The target is a lysozyme inhibitor LprI family protein from an unclassified Anaerobiospirillum, possibly a single domain of it.

Target sequence: MKKIICAAVCGAALFSASASSAELSAAYQKCLDESGGVTAAMLDCVVTESEIQDKELNRIYGLLMKSPDVEQATKDKIKAHQRAWIKYRNSAYEVFQTIEGTMYRFSGAENDLQILVRQVTFLESIAYSTGVLQ

Starting minibinder sequence: DNYPWDDSTPEERKREREKKIKEMKEVLEELKKRGASEEVLKEAREIIRKAEARPNSAEYIRIQLPYLLSELKEFLKAQ

The two are predicted to dock like this:
């Protein structure tokens, strides 16, 4: 009981919270907070963050494709996966585009951003597993 | 902002952006023809100005431009 309080509980909660929120830039939440709930402003926040995350995805992909430590068969599978992933991302966005109302417009765009962030995380995990990133 | 694994081109994105902005300007002209107030026209022009000032990006074209065009079309329905 006392051992759990001193050692685990605060740290475990912080780990969980940090993992969930650490992938988006700090500027994204600030942008949303300043939007005043205006759909056009909220969508601009999503677009701006998506542009940042797109650059990171391309950077990691480029590192993987250029590395002599990644076997060609692995590079081929990563490329095939990325081509399938963009089709998945676009089709998911299309679902939200069929839903009426401005609030669904933002929800669809934010979901699309989260799909992108999860894909950055996925390529990062490959890069760490192969030693391309440290 | 082309993905290295994707065959689409920056030129295709530029054409799509130009098409959307052209559509927005056509709505502005129709607003004028229907006698929209100067306040409505000023707002419509500002929306178009902001869209033209934004750098060409796939995310802006896919997410923001369709929304802004739909806002302009709502102005037209109100006339």
């Amino acid at each position: 009981m006392k051992k759990i309080i001193c050692a685990a509980v605060c740290g475990a909660a912080l780990f969980s919270a940090s993992a969930s929120s650490a992938e988006l830039s700090a500027a994204y939440q600030k942008c949303l907070d300043e939007s005043g709930g205006v759909t056009a402003a909220m969508l601009d926040c999503v677009v701006t963050e998506s542009e940042i995350q797109d650059k990171e995805l391309n950077r990691i992909y480029g590192l993987l494709m250029k590395s002599p430590d990644v076997e060609q068969a692995t590079k081929d599978k990563i490329k095939a996966h990325q081509r399938a992933w963009i089709k998945y991302r676009n089709s998911a966005y299309e679902v939200f585009q069929t839903i009426e109302g401005t609030m669904y417009r933002f929800s669809g765009a934010e979901n699309d951003l989260q799909i992108l962030v999860r894909q950055v995380t996925f390529l990062e995990s490959i890069a760490y597993s192969t030693g391309v990133l440290q | 902002d082309n993905y290295p694994w994707d065959d689409s081109t920056p030129e295709e994105r530029k054409r799509e952006r130009e098409k959307k902005i052209k559509e927005m300007k056509e709505v502005l002209e129709e607003l004028k023809k229907r006698g929209a107030s100067e306040e409505v026209l000023k707002e419509a022009r500002e929306i178009i100005r902001k869209a033209e000032a934004r750098p060409n990006s796939a995310e802006y074209i896919r997410i923001q431009l369709p929304y802004l065009l739909s806002e302009l079309k709502e102005f037209l329905k109100a006339q």

All structures and binding effects here are computed estimates that experiments would have to confirm.

The first variant combines E59G and Y60V in the binder's third helix. E59 lies against the target's S50, E51 and D54 and forms a salt bridge with its R89, while Y60 rests on its V47. With both swaps in place, the target is predicted to be engaged worse than by the starting design, which remains the template, the best design so far. G59 only grazes V47, V60 finds no lasting partner, and the binder's R54 and S57 lose their links to the target's E51. Lost packing or glycine's tendency to loosen a helix could be responsible, but the swaps cannot be judged separately.

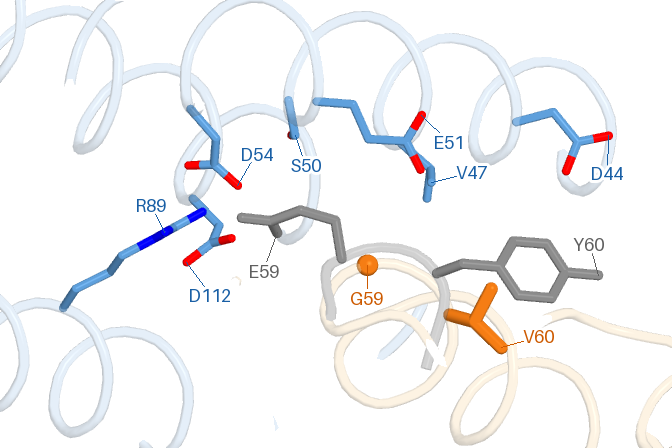
E59G and Y60V near the target's V47, E51, D54 and R89, with old side chains in gray, new ones in orange and target residues in blue. Each close-up shows one of several predicted models, with close polar atoms joined by dashes; some don't hold up in repeat predictions, and the text doesn't count them.

R62I replaces a binder arginine that lies against the target's Y93 and pairs with its D112, close to the like charge of its R89. The swap is predicted to destabilize the complex greatly, and no reliable bound arrangement emerges. A short, branched hydrocarbon cannot form the salt bridge, which suggests that the charge matters here.

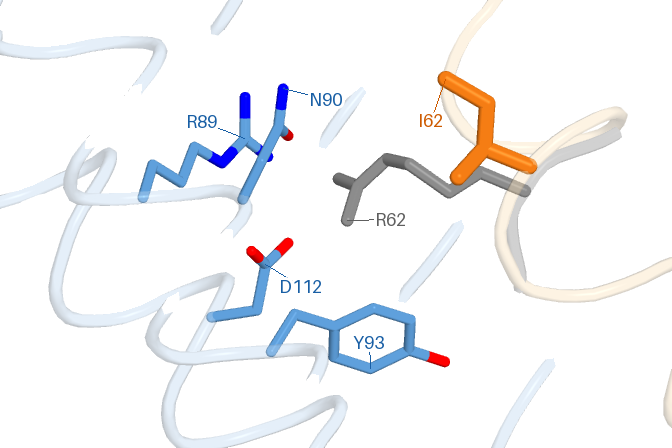
R62I laid onto the earlier design's pose, with the target's R89, N90, Y93 and D112.

If we introduce R62K at the same site, between the target's Y93 and D112, we can expect roughly steady binding, and the template keeps its arginine. Lysine preserves both the packing and the salt bridge. A long stem ending in a positive charge seems to be enough.

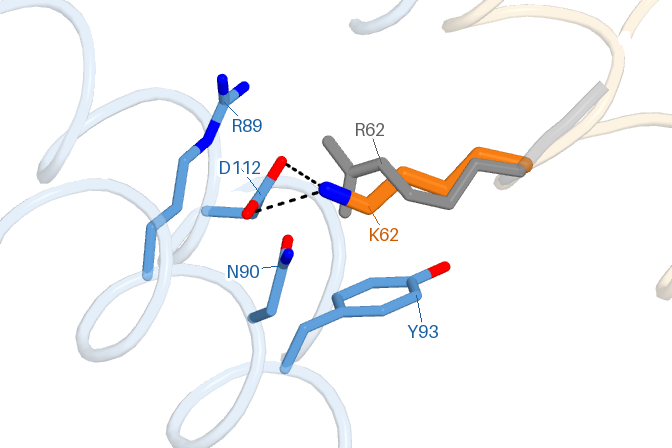
R62K beside the target's R89, N90, Y93 and D112.

The next variant pairs E59K with Y67F. The binder's E59 is the salt-bridge partner of the target's R89, and its Y67 lies across the target's T39, A40, L43 and R105. With these swaps, modelled engagement is far worse than the template's, and the binder has no dependable placement. Reversing a charge is chemically more drastic than removing a hydroxyl, though this pair alone cannot assign the blame.

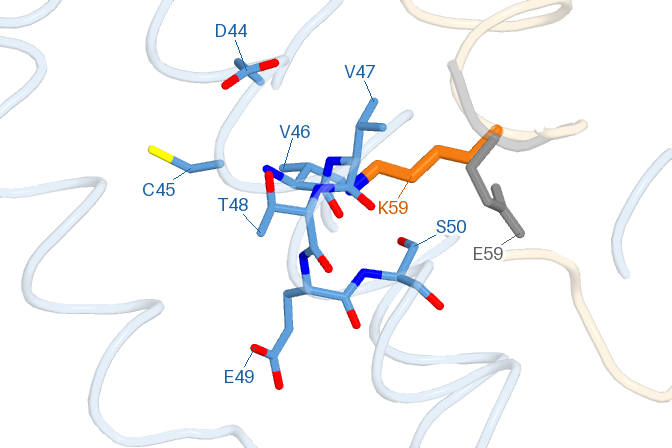
E59K in the double variant, laid onto the earlier design's pose, with the target's D44 through S50.

W5F and I63V shrink two hydrophobic side chains. W5, in the binder's N-terminal loop, covers the target's L57, Y61, Q82, R83 and W85, while I63 touches its V47 and Y93. Together the swaps are predicted to destabilize the complex. F5 exchanges R83 and W85 for N58 and I86, and the binder's D7 loses its salt bridge to R83. V63 keeps the same partners as isoleucine. The loop shows the more visible change, but either swap could carry the cost.

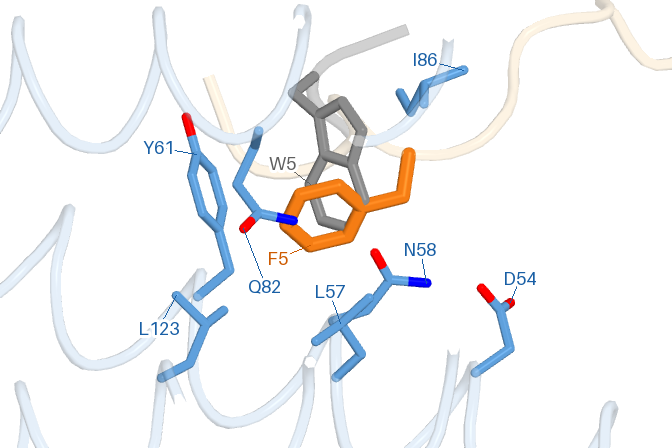
W5F with the old binder laid onto the new pose, near the target's L57, N58, Y61, Q82 and I86.

E59K now comes alone, replacing the glutamate that sits between the target's acidic D54 and D112 and its basic R89. Predicted binding is far looser, again without a trustworthy bound structure. This swap is therefore sufficient for a loss like the one seen alongside Y67F. Despite the nearby acids, a long positive side chain suits the site poorly, perhaps because it crowds the target's R89 and the binder's own R62.

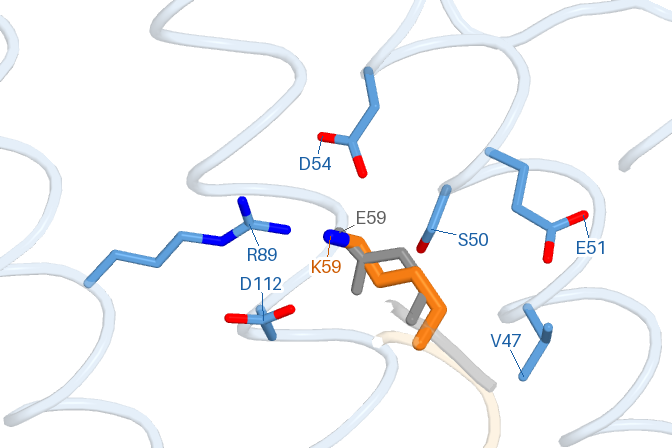
E59K among the target's V47, S50, E51, D54, R89 and D112.

I63M lengthens the binder side chain that meets the target's V47 and Y93. With it in place, the target is predicted to be engaged worse than by the template. Methionine keeps those partners and reaches A109 and D112 as well, while the distant salt bridge from the binder's D7 to the target's R83 disappears. Extra reach brings no reward, possibly because a flexible chain fits less snugly than branched isoleucine.

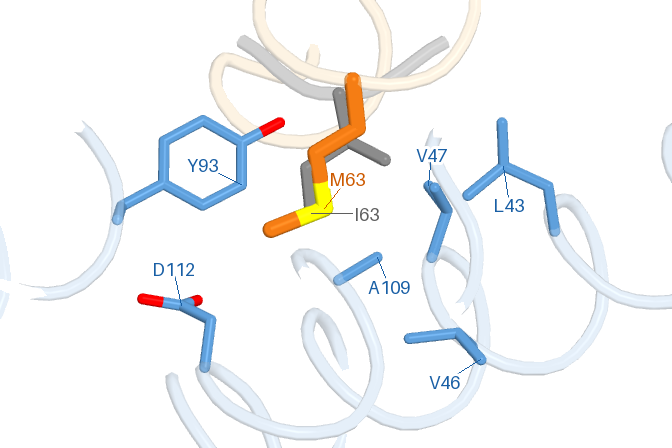
I63M with the target's L43, V47, Y93, A109 and D112.

R62Q and I63V alter neighbouring binder residues, the first paired with the target's D112, the second resting on its V47, and both touching its Y93. The computed outcome is a severely destabilized complex with no well-defined arrangement. Glutamine is polar but uncharged, so the result echoes R62I and fits a need for positive charge, although I63V may contribute.

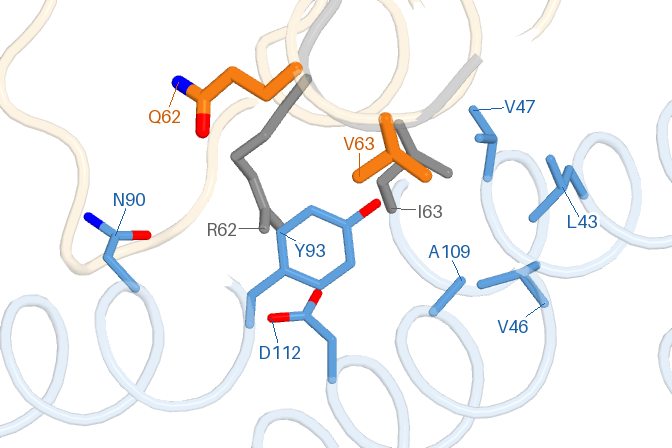
R62Q and I63V laid onto the earlier design's pose, near the target's V47, N90, Y93 and D112.

If we introduce S57V, replacing a binder loop serine that hydrogen-bonds to the target's E51, we can expect looser binding. Valine still touches E51 but has no hydroxyl to offer. The carboxylate probably pays for being covered without receiving a hydrogen bond in return.

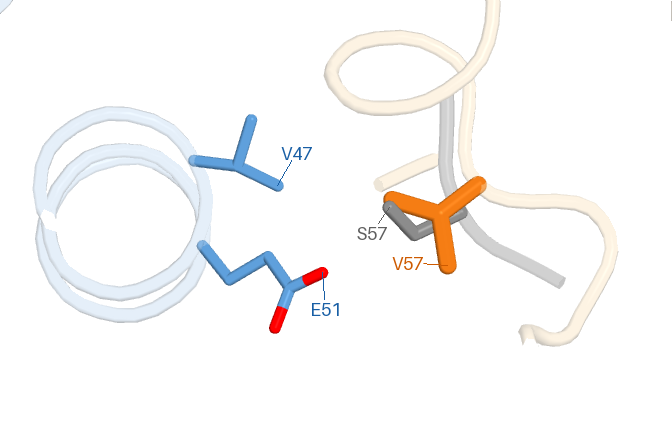
S57V beside the target's V47 and E51.

P4L and R54V change separate binder loops. P4 rests on the target's Y61, and R54 forms salt bridges with its D44 and E51. This variant is predicted to engage the target worse than the template does. L4 moves to the target's N58, the binder's W5 slips off L57 and Y61, and V54 holds nothing consistently. Losing proline's rigidity and losing arginine's charge are both plausible causes.

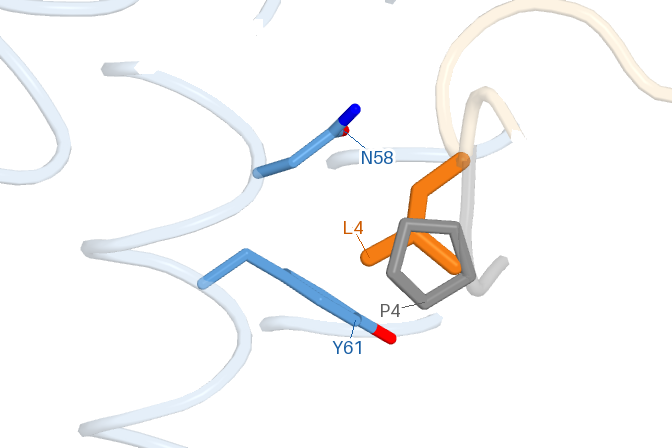
P4L near the target's N58 and Y61.

W5S and D6S place two serines in the N-terminal loop. The binder's W5 spreads over the target surface from L57 and Y61 to W85, whereas D6 only brushes the target's I86. The pair is predicted to stabilize the complex, and this variant becomes the template. S5 hydrogen-bonds to the target's D54, S6 remains marginal, and the binder's P4 gains a backbone hydrogen bond to the target's Q82. A less bulky loop may settle more closely, although the swaps share the credit here.

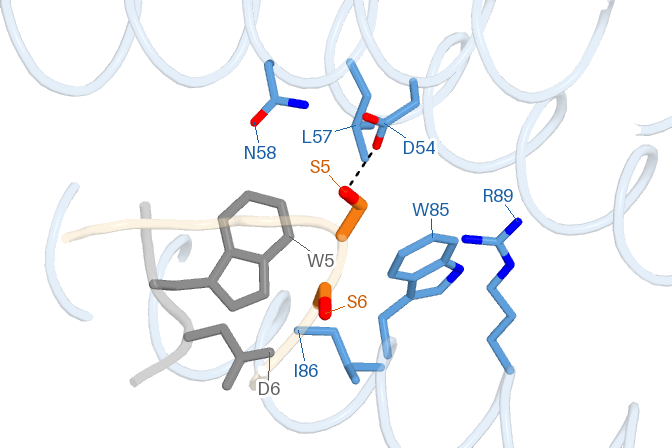
W5S and D6S with the old binder laid onto the new pose, near the target's D54, L57, W85, I86 and R89.

The next variant carries N2W and R54L. In the template, N2 touches the target's Y61 and hydrogen-bonds to its K79, while R54 still pairs with its D44 and E51. With both swaps, we can expect looser binding. W2 spreads across Y61, K79, Q82, R83 and I86, but L54 has no stable contact. As with R54V, a decline accompanies the loss of the salt bridges, which implicates the arginine without isolating it.

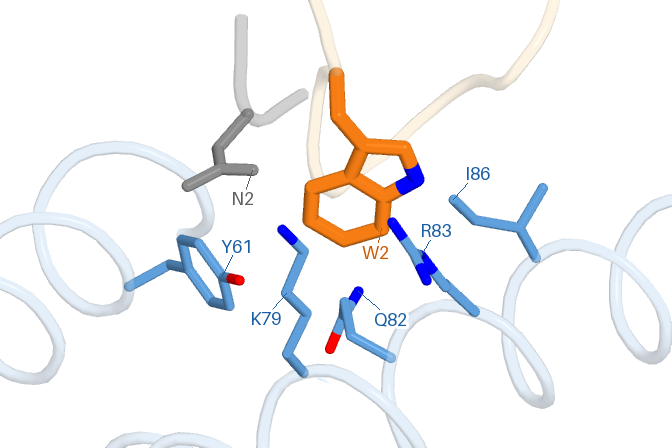
N2W against the target's Y61, K79, Q82, R83 and I86.

Q64L replaces a binder glutamine that hydrogen-bonds to the backbone of the target's A40 and touches its L43. With leucine in place, the target is predicted to be engaged better, and the swap joins the template. L64 lies against the target's D44, and the binder's I63 gains contact with A109, while its Y60 leaves V47. Leucine favors helices and may seat this one better, outweighing the lost hydrogen bond.

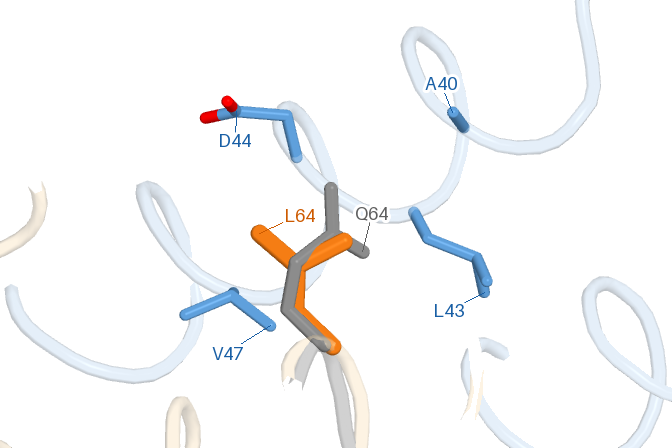
Q64L with the target's A40, L43, D44 and V47.

R62K returns on this template, where the arginine hydrogen-bonds to the target's N90 as well as pairing with its D112. The swap leaves the modelled stability essentially unchanged and is not carried forward. Lysine lacks the N90 bond but lies against Y93 and keeps the salt bridge, again pointing to charge as the main requirement.

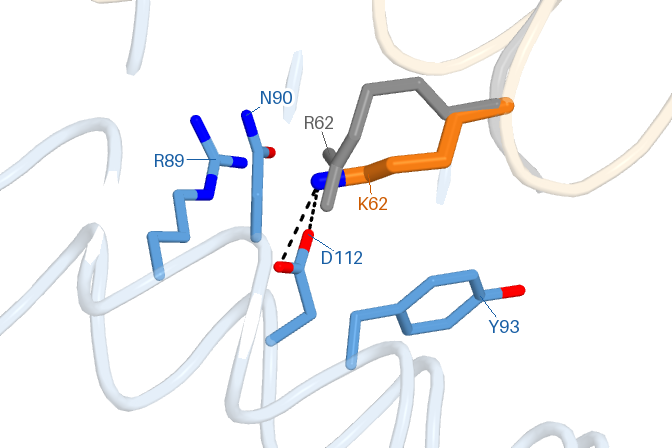
R62K in the updated template, with the target's R89, N90, Y93 and D112.

If we introduce N2Y, at a binder position that now only skims the target's K79, we can expect steady binding. The template keeps N2. Tyrosine finds no persistent partner, presumably because this end of the chain lies at the fringe of the interface.

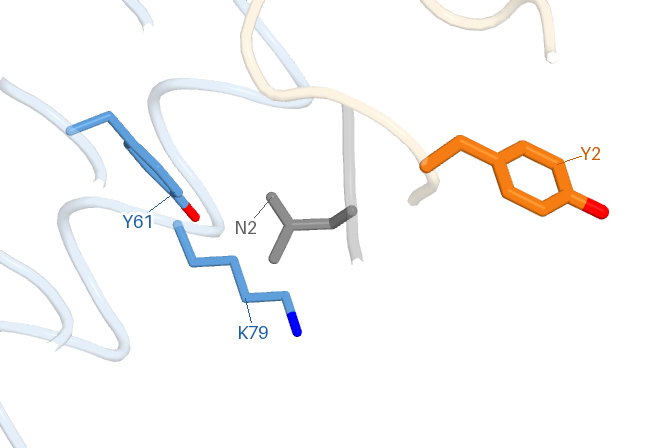
N2Y near the target's Y61 and K79.

S5W restores tryptophan in place of the binder serine that bonds to the target's D54. Predicted engagement is worse than the template's. W5 covers the target's L57, Y61, Q82 and I86 and hydrogen-bonds to N58, but the binder's P4 loses its hold on L57, N58 and Y61. This single swap shows that serine is preferred in the models, probably because it bonds to D54 and leaves room for the proline.

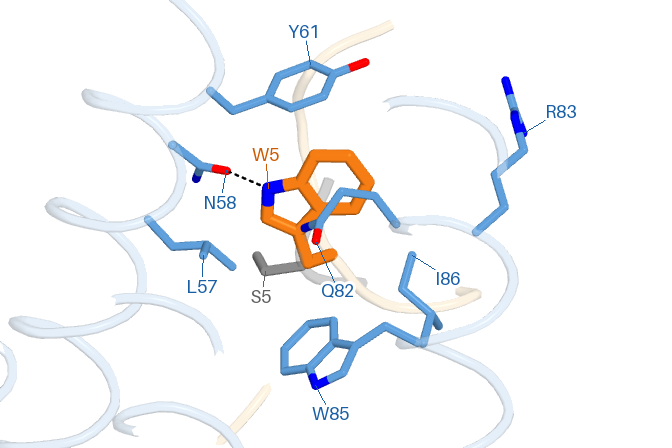
S5W among the target's L57, N58, Y61, Q82 and I86.

D7Y replaces a binder aspartate resting on the target's I86. The complex is predicted to be about as stable as before, so D7 stays. Tyrosine lies along the target's R83, I86 and K87 and hydrogen-bonds to the R83 backbone. The contacts do not explain why this broader coverage gains nothing.

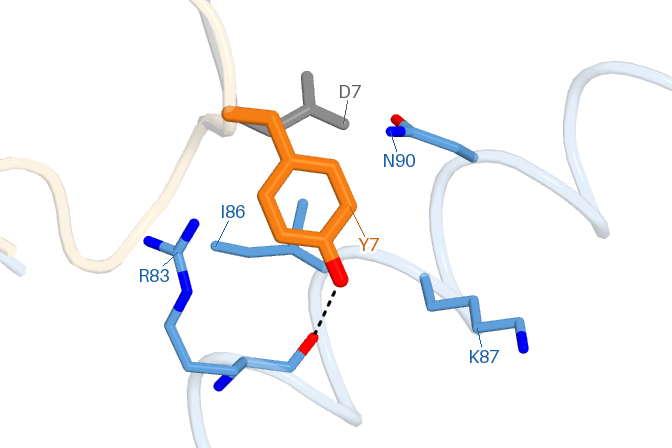
D7Y with the target's R83, I86, K87 and N90.

If we instead introduce D7F for the same aspartate beside the target's I86, expected binding again holds steady, and the template is unchanged. Phenylalanine covers the same residues as tyrosine without the hydrogen bond. The position appears tolerant, with neither ring nor hydroxyl making an appreciable difference.

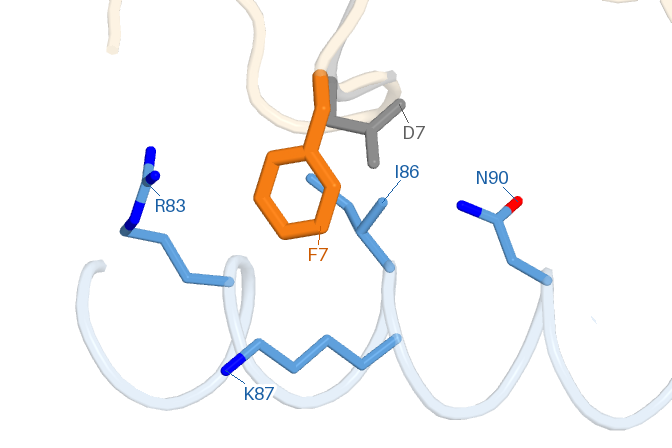
D7F with the target's R83, I86, K87 and N90.

E59A trims the binder glutamate that touches the target's S50 and pairs with its R89 while lying near its acidic D54. With alanine in place, the target is predicted to be engaged better, and the variant becomes the template. A59 rests on the target's V47, which the binder's R54 now also touches, and the binder's D7 and R62 gain hydrogen bonds to the target's N90 and Y93 respectively. The R89 salt bridge proves dispensable, perhaps because repulsion from D54 offset it. Alanine avoids both charges and lysine's bulk, and supports a helix better than glycine does.

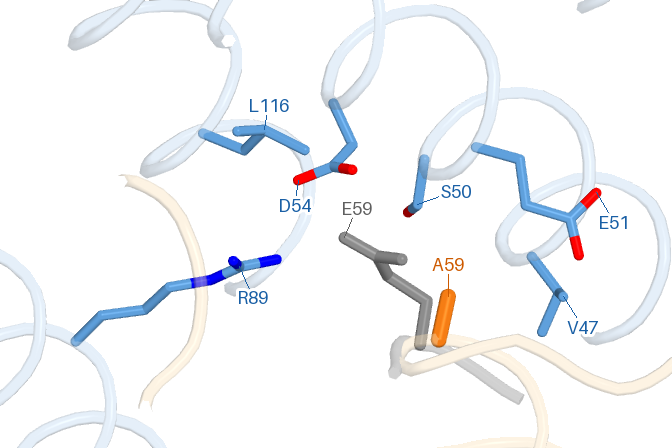
E59A among the target's V47, S50, E51, D54 and R89.

This variant is the best overall. It carries W5S, D6S, Q64L and E59A, has a confidently modelled interface, and is predicted to bind far better than the starting design.

Final sequence: DNYPSSDSTPEERKREREKKIKEMKEVLEELKKRGASEEVLKEAREIIRKAEARPNSAAYIRILLPYLLSELKEFLKAQ

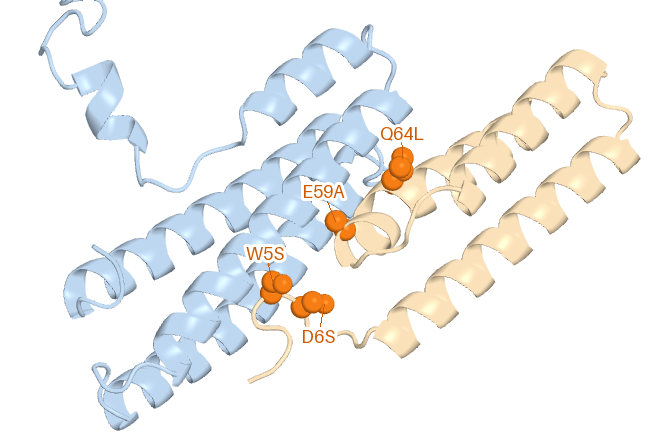
The whole final complex, with the target in pale blue, the binder in pale orange and side chains that differ from the start as orange spheres.

Against this target, the predictions favor a long, positive side chain at binder position 62, arginine or lysine, to pair with the target's D112 beside Y93. They also favor keeping R54 and S57 facing the target's acidic D44 and E51, though R54 is only ever replaced alongside another swap. Along the binder's helix, they favor small, neutral alanine at 59, isoleucine at 63 against the target's L43, V47 and A109, and leucine at 64 against its D44. Y67 covers the target's T39, A40 and L43, but its own contribution is untested. In the N-terminal loop, the preferred arrangement is a small hydrogen-bonding residue at 5 facing the target's D54, leaving P4 room on its L57, N58, Y61 and Q82.

The predictions weigh most heavily against lysine at binder position 59 and loss of the charge at 62, and also against valine at 57, methionine at 63 and tryptophan at 5. Aromatic rings at 2 and 7 bring no predicted gain. Well-placed charges and compact side chains fare better in these models than bulk added to cover more surface.